# Reading a nanobody interface on a probable chorismate pyruvate-lyase

The starting design is a 120-residue nanobody modelled against a probable chorismate pyruvate-lyase from Propionivibrio. Every structure and outcome here is a model's prediction, untested by experiment.

Target sequence: MAAPSRKPWRRHWPGPRRPAAFRQWLLDDGSLTARLQRRGKFSLRVVAQGLATPTADEAALFGLGPTQQARIREVVLSVDGTPLVFAHTVLPTQPRGPLTRWIARLGNRSLGSMLFRHPGFSRTPLLCQPIDRRGNLHRRAVEALGIAPDTTLWARRSSFAFATQRLLVTEIFSPALWSALAAEAVTKTPQRVRTPESGA

Starting nanobody: QVQLVESGGGLVQPGGSLRLSCAASGFALRSYFASWVRQAPGEGFEWVSSIFPDGDTLDGDSAKGRFTTSRDDAKNTLYLQMSNLQPEDTGVYYCATSRFIFGPGEYDSWGQGTQVTVSS

Co-folded model of the target and the binder:
Amino acid sequence: MAAPSRKPWRRHWPGPRRPAAFRQWLLDDGSLTARLQRRGKFSLRVVAQGLATPTADEAALFGLGPTQQARIREVVLSVDGTPLVFAHTVLPTQPRGPLTRWIARLGNRSLGSMLFRHPGFSRTPLLCQPIDRRGNLHRRAVEALGIAPDTTLWARRSSFAFATQRLLVTEIFSPALWSALAAEAVTKTPQRVRTPESGA
Amino acid sequence: QVQLVESGGGLVQPGGSLRLSCAASGFALRSYFASWVRQAPGEGFEWVSSIFPDGDTLDGDSAKGRFTTSRDDAKNTLYLQMSNLQPEDTGVYYCATSRFIFGPGEYDSWGQGTQVTVSS
């Protein structure tokens, strides 16, 4: 098994930076589900749901012991049949409360679409991390998204608080999203590209 | 004073190879999202491939398995290595850069293009 990632989660990563539009997807604190729905036919597939041990860094955020289980839900979000996002949600087993019941009844519905409509939640700032083959969740994500195992992925993470409960959501983006956006950018600029005039 | 100049195009037979270059001046290419874009006769523009500032690449369907995009920061030059070329790859190849892409189809700079012709 790959060792747990030692890279920090950051709002802004030093060194080479993604273009601003990619950062907008990583740091957009609105509903990711709503944003994906505007791109085409949205679908959600539950790939895992139940009690499991979170990653060491997730456990640390909740003060859980190294073998202590939490409620974990993993889904793939797709648009027009293309998997674009792997989402990993961690909810501690205690305290129980509205999120416990709500997640149990969620089925194939998006957690994010419900949370953003409810006035009683709060959210921590989104943090990002590049995830390579040694990083937490990478193997799960590449398998679920159906992409090459050596692909470096970008992830974002925040926690939500509601009533007495908190949960952590990690969302890992497929390169297929970036490719679609790059292709769209080209088709929206043809009027600005002149026929070459210099004959050099 | 910002310029992108493509070179390396030409006439090749089907199955052949070419390496295109895009020399940038007036700015550091490493700081930008950079793309190869092509236009076949009578067609619209087609995105071919891109490279991020951190070196990660994105490949369009036409590029997968045949073309490799790379960047030489010391030479401030973007490359497209093309192999197994087919007549459908004929067109003018442009490089384009953006600091802020995924707005409404916006690239900051475009080169003049280099002609690639694949025919027997």

Numbering runs sequentially along each chain, without an antibody scheme. The nanobody's framework residues V37, F45, W47 and W110 lie against the target helix stretching from S179 to T189. In CDR2, binder F52 contacts target R18, P19, F22 and W178, while binder D54 and D56 form salt bridges with R18. CDR1's F33 meets target P19 and A182, and CDR3 reaches across the target's A20–F22 and L181–V186 segments.

Each mutant is made from, and compared with, the running best. All mutations are in the binder.

## CDR3 and its neighbouring loops

What happens when CDR3 gains bulk through I101F/G105V?

Result: Predicted affinity is far higher, and this mutant becomes the running best. Both original residues only grazed the target. Now, in a shifted pose, V105 rests against target F22 and A185, and the backbone of F101 hydrogen-bonds to that of target A20. Binder Y107 gains a hydrogen bond to the target's A182 backbone, while binder F102 leaves target L181. Valine plausibly fills a hydrophobic space that glycine left open, though the mutations cannot be credited separately.

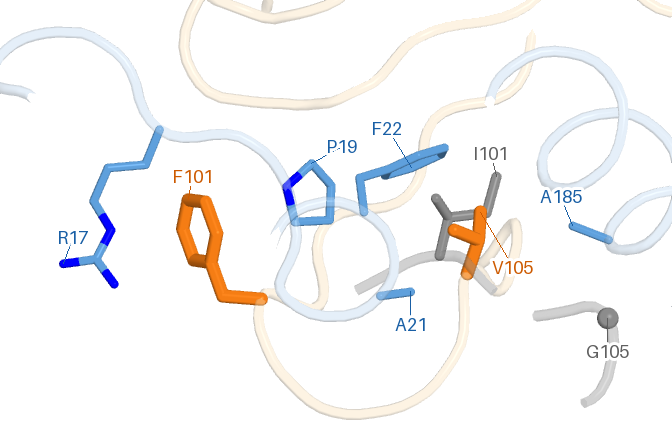
I101F/G105V near target P19, F22 and A185, with the old binder overlaid on the new pose, old side chains gray, new ones orange and target residues blue. Dashes in these pictures mark polar contacts in a single prediction; only those that persist from model to model count as bonds in the text.

How does R99I/V105L compare?

Result: It ranks far worse and is dropped. R99 had no lasting contact with the target, whereas V105 lay against target F22 and A185. The model cannot place this mutant reliably, so we cannot tell whether the lost charge, the longer side chain or their combination matters.

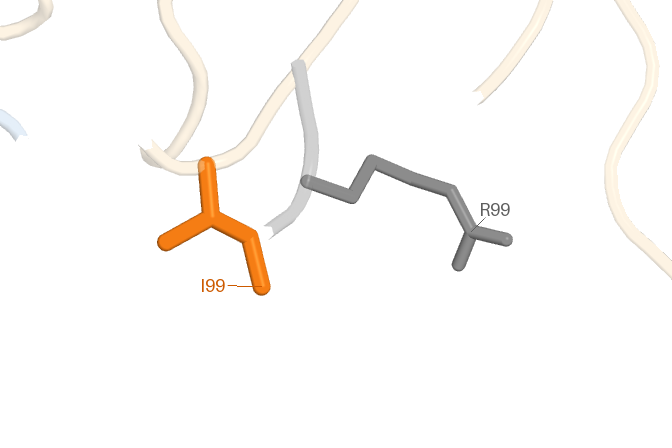
R99I overlaid on the earlier pose, with no target residue close enough to draw.

What about F52T/G103L, which shrinks one side chain and adds another?

Result: The mutant is predicted to bind far more weakly and is set aside. Its position on the target is uncertain. Threonine probably cannot cover what the F52 ring did across target R18, P19, F22 and W178. Leucine might also crowd a turn where G103 just brushed target A20 and A21.

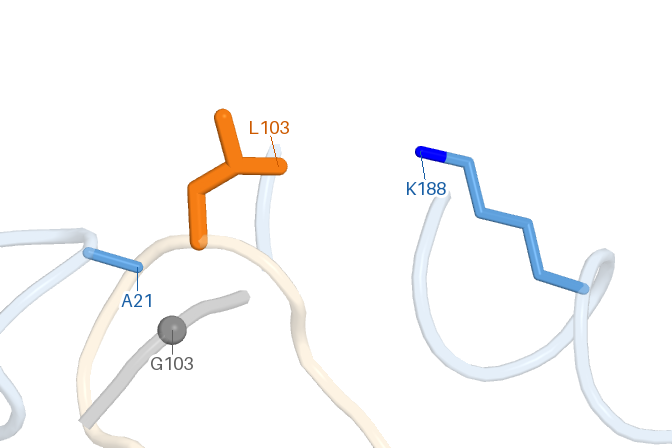
G103L overlaid on the earlier pose, near target A21 and K188.

Where does A28T/R30G/V105L take us?

Result: The modelled interaction gets stronger, and these mutations are carried forward. L105 keeps valine's contacts with target F22 and A185 and extends to P19. Position 28 stays clear of the target, while G30 skims target R17, which R30 did not steadily touch. Leucine's reach may help, as may removing a positive charge near an arginine-rich loop. Since V105L also appeared in a much poorer mutant, its context evidently matters.

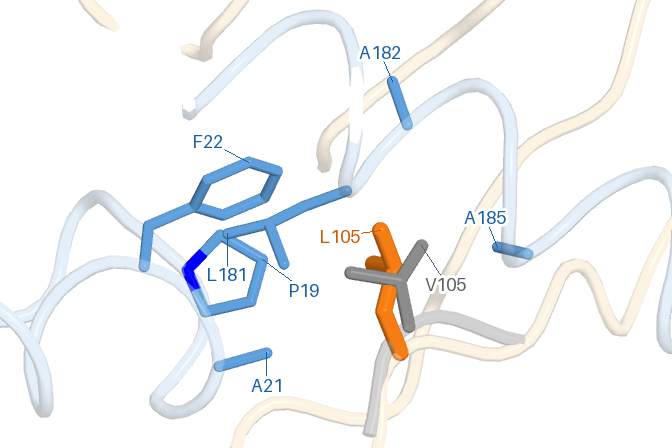
V105L among target P19, F22, L181 and A185.

## CDR2 and the target's W178

Suppose we introduce S50V/L58P into CDR2. What follows?

Result: Predicted binding is far worse, so the running best stands. S50 sat at the edge of target A182, and L58 leaned on target W178. No dependable arrangement emerges for the mutant. Valine adds branching and proline removes a backbone hydrogen-bond donor, but the contacts cannot tell us whether either is responsible.

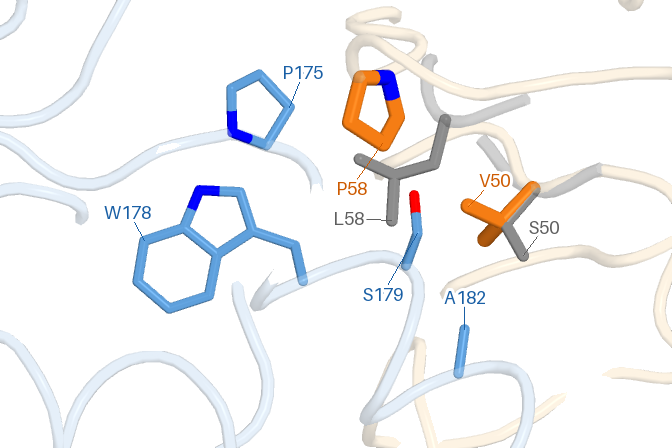
S50V/L58P overlaid on the earlier pose, near target W178, S179 and A182.

And P53I/L58W, with larger hydrophobic side chains?

Result: This mutant ranks far worse and is discarded, again without a trustworthy placement. P53 lay against target R17 and took part in a backbone hydrogen bond with it. Replacing proline may loosen that turn, and tryptophan may be too large for leucine's place beside target W178.

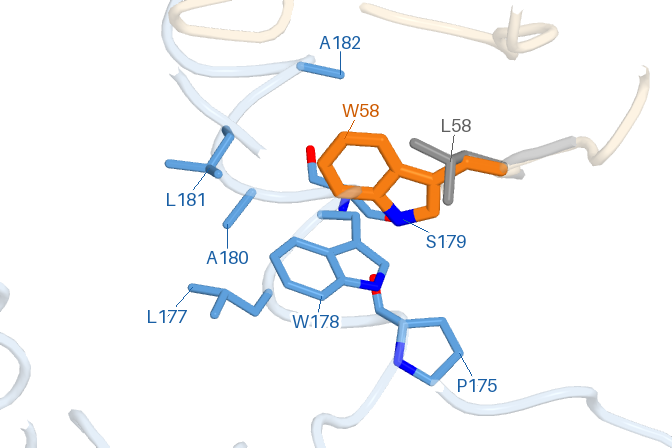
L58W overlaid on the earlier pose, near target P175, W178 and S179.

## Around the target's P19 and F22

What does T57I/L105G do?

Result: Predicted affinity is far lower, and neither mutation is kept. Position 57 makes no stable contact in either form, while glycine gives up leucine's contacts with target P19, F22 and A185. The pose shifts: binder F102 picks up target A21 and L181, but binder F33 loses target F22, binder F45 loses target Q191, and F101's backbone bond to target A20 disappears. Emptying position 105 is the likelier cause.

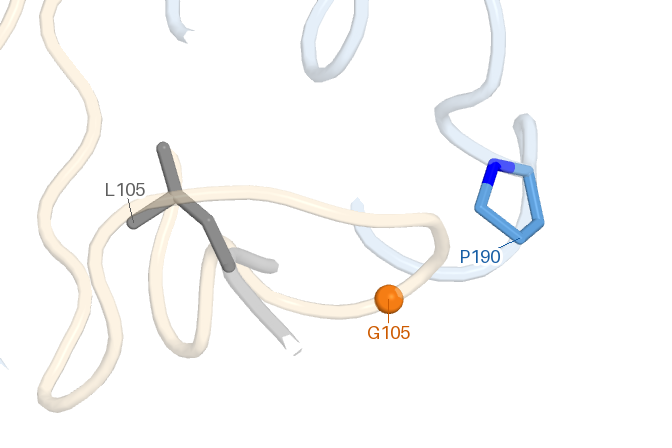
L105G with the old binder overlaid on the new pose, and target P190 drawn.

How does CDR1 respond to G30P/F33W?

Result: The modelled interaction gets much weaker, leaving the running best unchanged. W33 touches the same target residues as F33 did: P19, F22 and A182. P30 loses glycine's slight contact with target R17, and binder Y107 loses its hydrogen bond to target A182. A bigger ring or a stiffer loop might disturb the fit, although these small contact changes do not fully explain the drop.

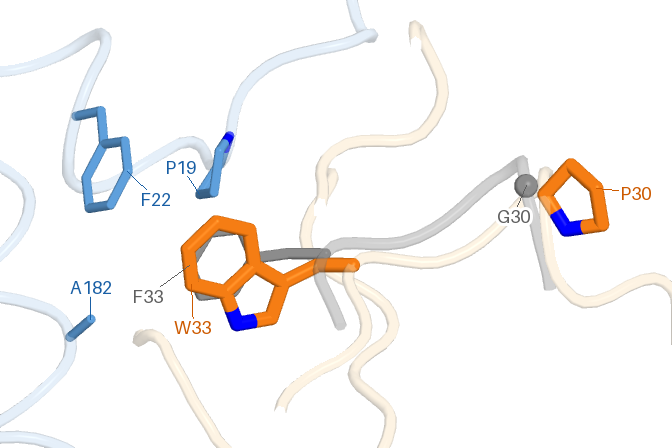
G30P/F33W with target P19, F22 and A182.

What should we expect from R99I/F100H at the start of CDR3?

Result: It is predicted to bind more tightly and takes over as the running best. Neither new residue holds a contact with the target, and of the old pair only F100 brushed it, at P19. Binder F45 and W110 even lose contacts with target Q191 and R194, respectively. The contacts therefore do not explain the gain. Notice too that I99 and L105, a poor pair earlier, now coexist in a different background.

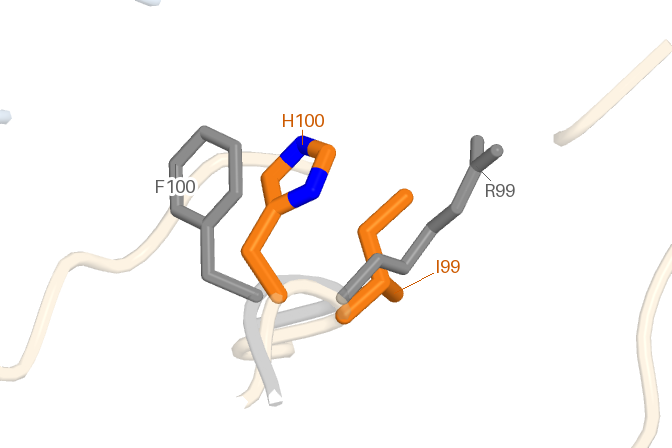
R99I/F100H, with no target residue near enough to be shown.

Now consider L58P/F101L. Which way does it go?

Result: It ranks worse and is not retained. P58 still meets target W178 and adds S179. L101 preserves the backbone hydrogen bond to target A20 and adds contact with R17. Touching more of the target is thus no guarantee of a better prediction. Proline may strain CDR2, or leucine may support CDR3 less well than phenylalanine.

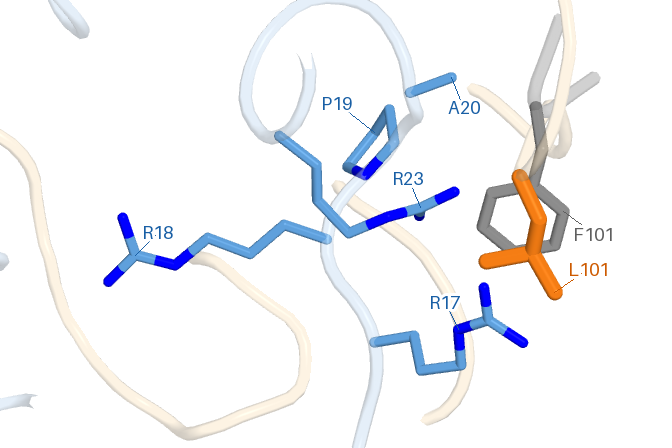
F101L near target R17, P19, A20 and R23.

How does F101I/G103F/L105G fare?

Result: The mutant is predicted to bind far worse and is left behind. I101 lacks the backbone bond to target A20, F103 loses glycine's light touch on target A21, and G105 merely grazes target A185, abandoning P19 and F22. Binder F52 gains target P19, apparently to little avail. The A20 bond has been absent in every design with G105, suggesting that a side chain there helps seat the loop.

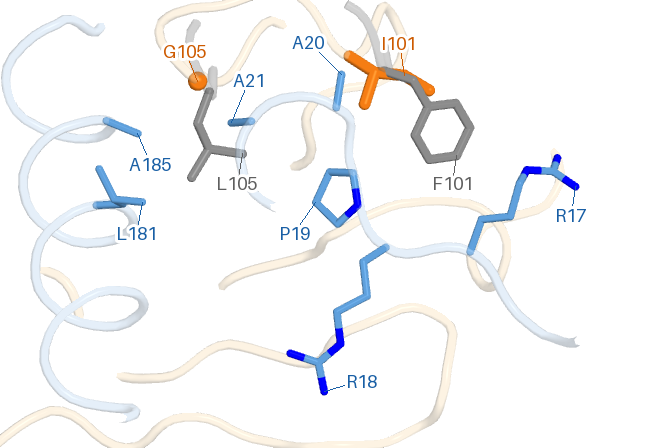
F101I/L105G with target P19, A20, A21 and A185.

## Facing the target's P16–R18 loop and W178–V186 helix

What is the effect of P53Y/D59Q/G103M?

Result: Predicted affinity falls steeply, so the running best stays. Y53 contacts target R17 where proline contacted P16, and position 59 remains on the fringe of target S179. M103 settles against target A20 and A21, which is more contact than glycine made. The contacts offer no clear explanation, but proline and glycine both shape turns, and replacing them may cost more than the added packing returns.

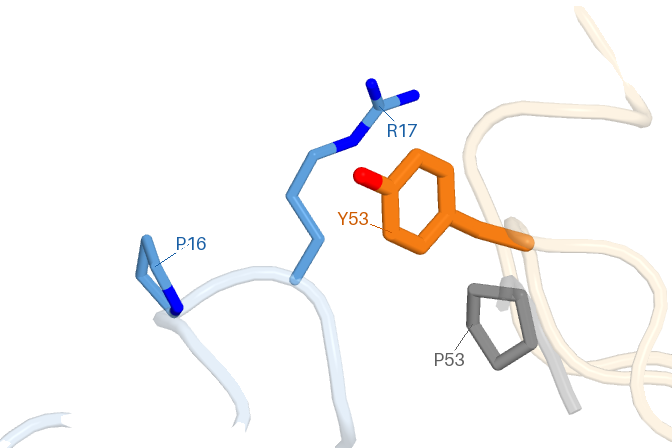
P53Y beside target P16 and R17.

What if the aromatic side chains of F52Y/L105F come in?

Result: The mutant ranks far worse and goes no further. The model finds no convincing way to dock it. F52 lay among target R18, F22 and W178, and L105 among target P19, F22 and A185. An added hydroxyl at the first site or a rigid ring at the second could exceed the available room.

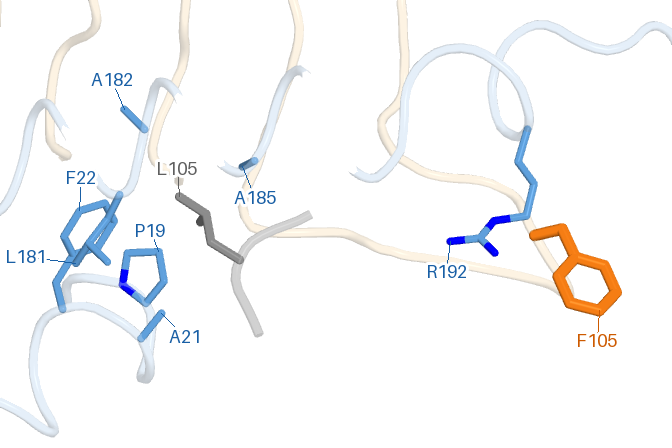
L105F overlaid on the earlier pose, among target P19, F22 and A185.

Where does F52S/P53F/L105V land?

Result: Its predicted binding is far weaker, and it is dropped, with its pose unresolved. Serine removes the ring that met target R18, F22 and W178, while phenylalanine replaces the proline beside target P16. Valine at 105 served in an earlier running best, which makes the CDR2 mutations the stronger suspects.

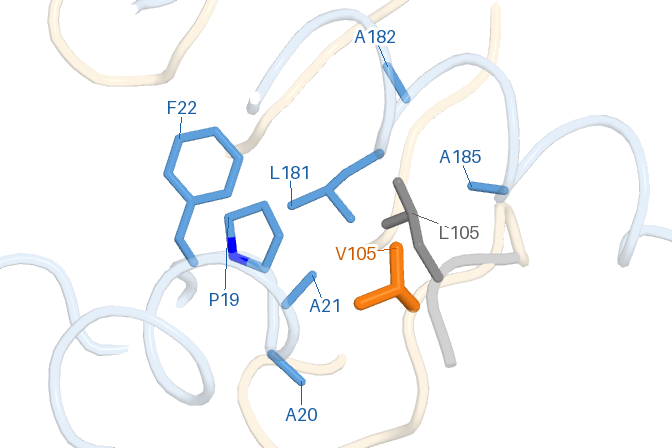
L105V with target P19, F22, A182 and A185.

What comes of F52L/D56S?

Result: The modelled interaction gets far weaker, and the running best holds. L52 only skims target F22, losing R18 and W178, and neutral S56 gives up the salt bridge to R18. As the pose shifts, binder D54 loses its salt bridge too, and F101 its backbone bond to target A20. Binder L105 trades target P19 for A182. The ring and the acidic side chains seem to hold R18 together.

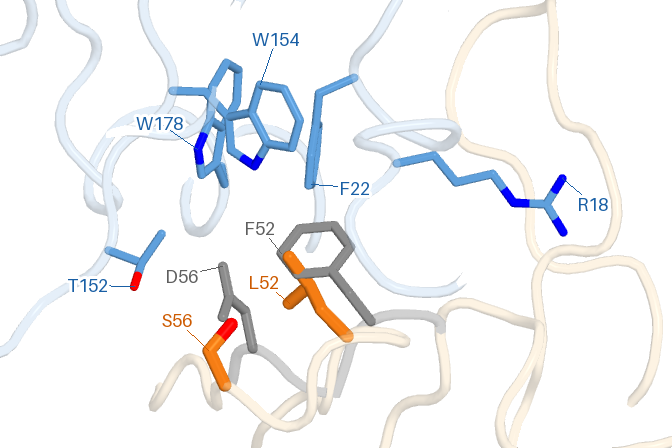
F52L/D56S near target R18, F22 and W178.

How about F52V/Y107F?

Result: Predicted affinity is much lower, so this pair is not adopted. V52 just brushes target R17 and R18. F107 still lies against target A185 and V186 but has no hydroxyl to bond with the A182 backbone. The binder also loses D54's bridge to R18, F101's bond to A20 and F45's contact with V186. New contacts from binder Q39, L58 and F101 to target Q191, F22 and R23, respectively, apparently fail to compensate.

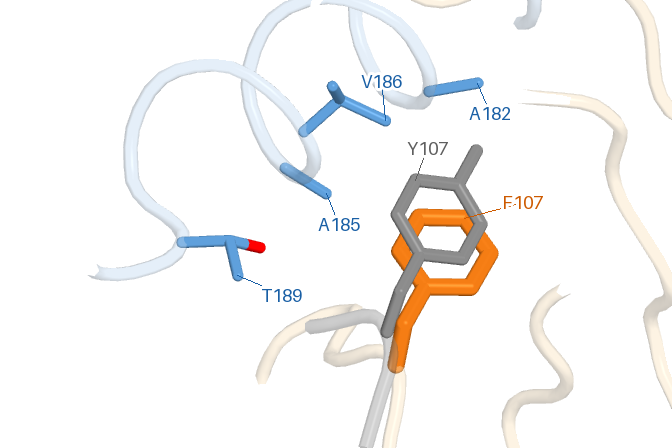
Y107F beside target A182, A185 and V186.

What does L58Y/Y107L bring?

Result: It ranks far worse and is passed over. Y58 keeps target W178, adds P175 and hydrogen-bonds to R18. L107 retains target A185 and V186 but loses the bond to A182, and binder F45 leaves V186. As with phenylalanine at 107, hydrophobic contact survives without the hydrogen bond. That suggests the hydroxyl matters, though neither mutant isolates it.

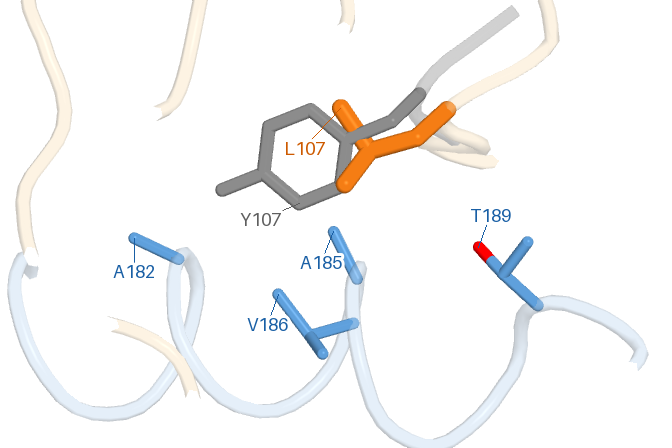
Y107L against target A182, A185 and V186.

And what of G30L/S31H/F52L?

Result: The mutant is predicted to bind far more weakly and is not kept. Position 30 stays off the target, and H31 loses serine's faint contact with target R17. L52 reaches target R18 and F22 but misses W178, while binder L58 gains F22. Leucine has now missed W178 in two settings, suggesting that it cannot span the site as phenylalanine does.

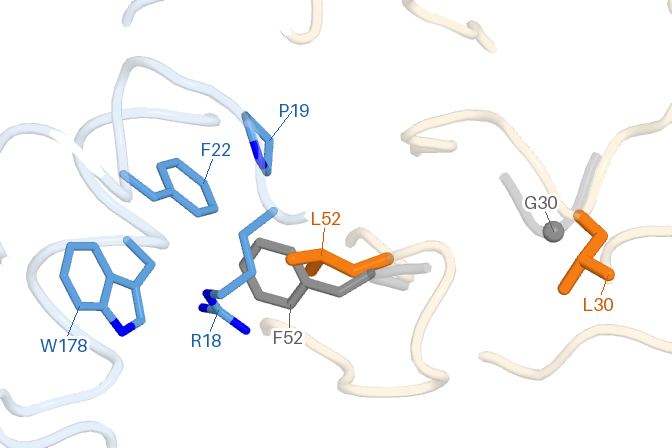
G30L/F52L with target R18, F22 and W178.

## The whole interface

The best design overall carries A28T/R30G/R99I/F100H/I101F/G105L. It ranks far better than the start, and the model is confident in its interface.

Final nanobody: QVQLVESGGGLVQPGGSLRLSCAASGFTLGSYFASWVRQAPGEGFEWVSSIFPDGDTLDGDSAKGRFTTSRDDAKNTLYLQMSNLQPEDTGVYYCATSIHFFGPLEYDSWGQGTQVTVSS

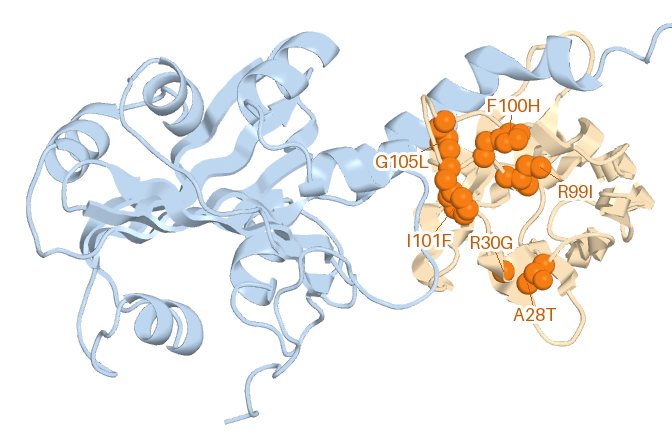
The final complex, with the target pale blue, the binder pale orange and side chains that differ from the start as orange spheres.

So what does this target want? The predictions favor hydrophobic cover for the patch where its P19 and F22 meet the W178–V186 helix. Binder F33, F52 and L58 supply much of it, with a medium aliphatic residue at 105, leucine in the best design. Framework residues V37, F45, W47 and W110 continue that cover along the target as far as V193.

They also favor specific polar anchors: acidic D54 and D56 facing target R18, the backbone of F101 paired with target A20, and the Y107 hydroxyl directed at the backbone of target A182.

The predictions weigh against replacing F52, P53, L58, G103 or Y107, and against emptying position 105. Every mutant that did so ranked lower, even when it added contacts, though each carried other mutations that may share responsibility.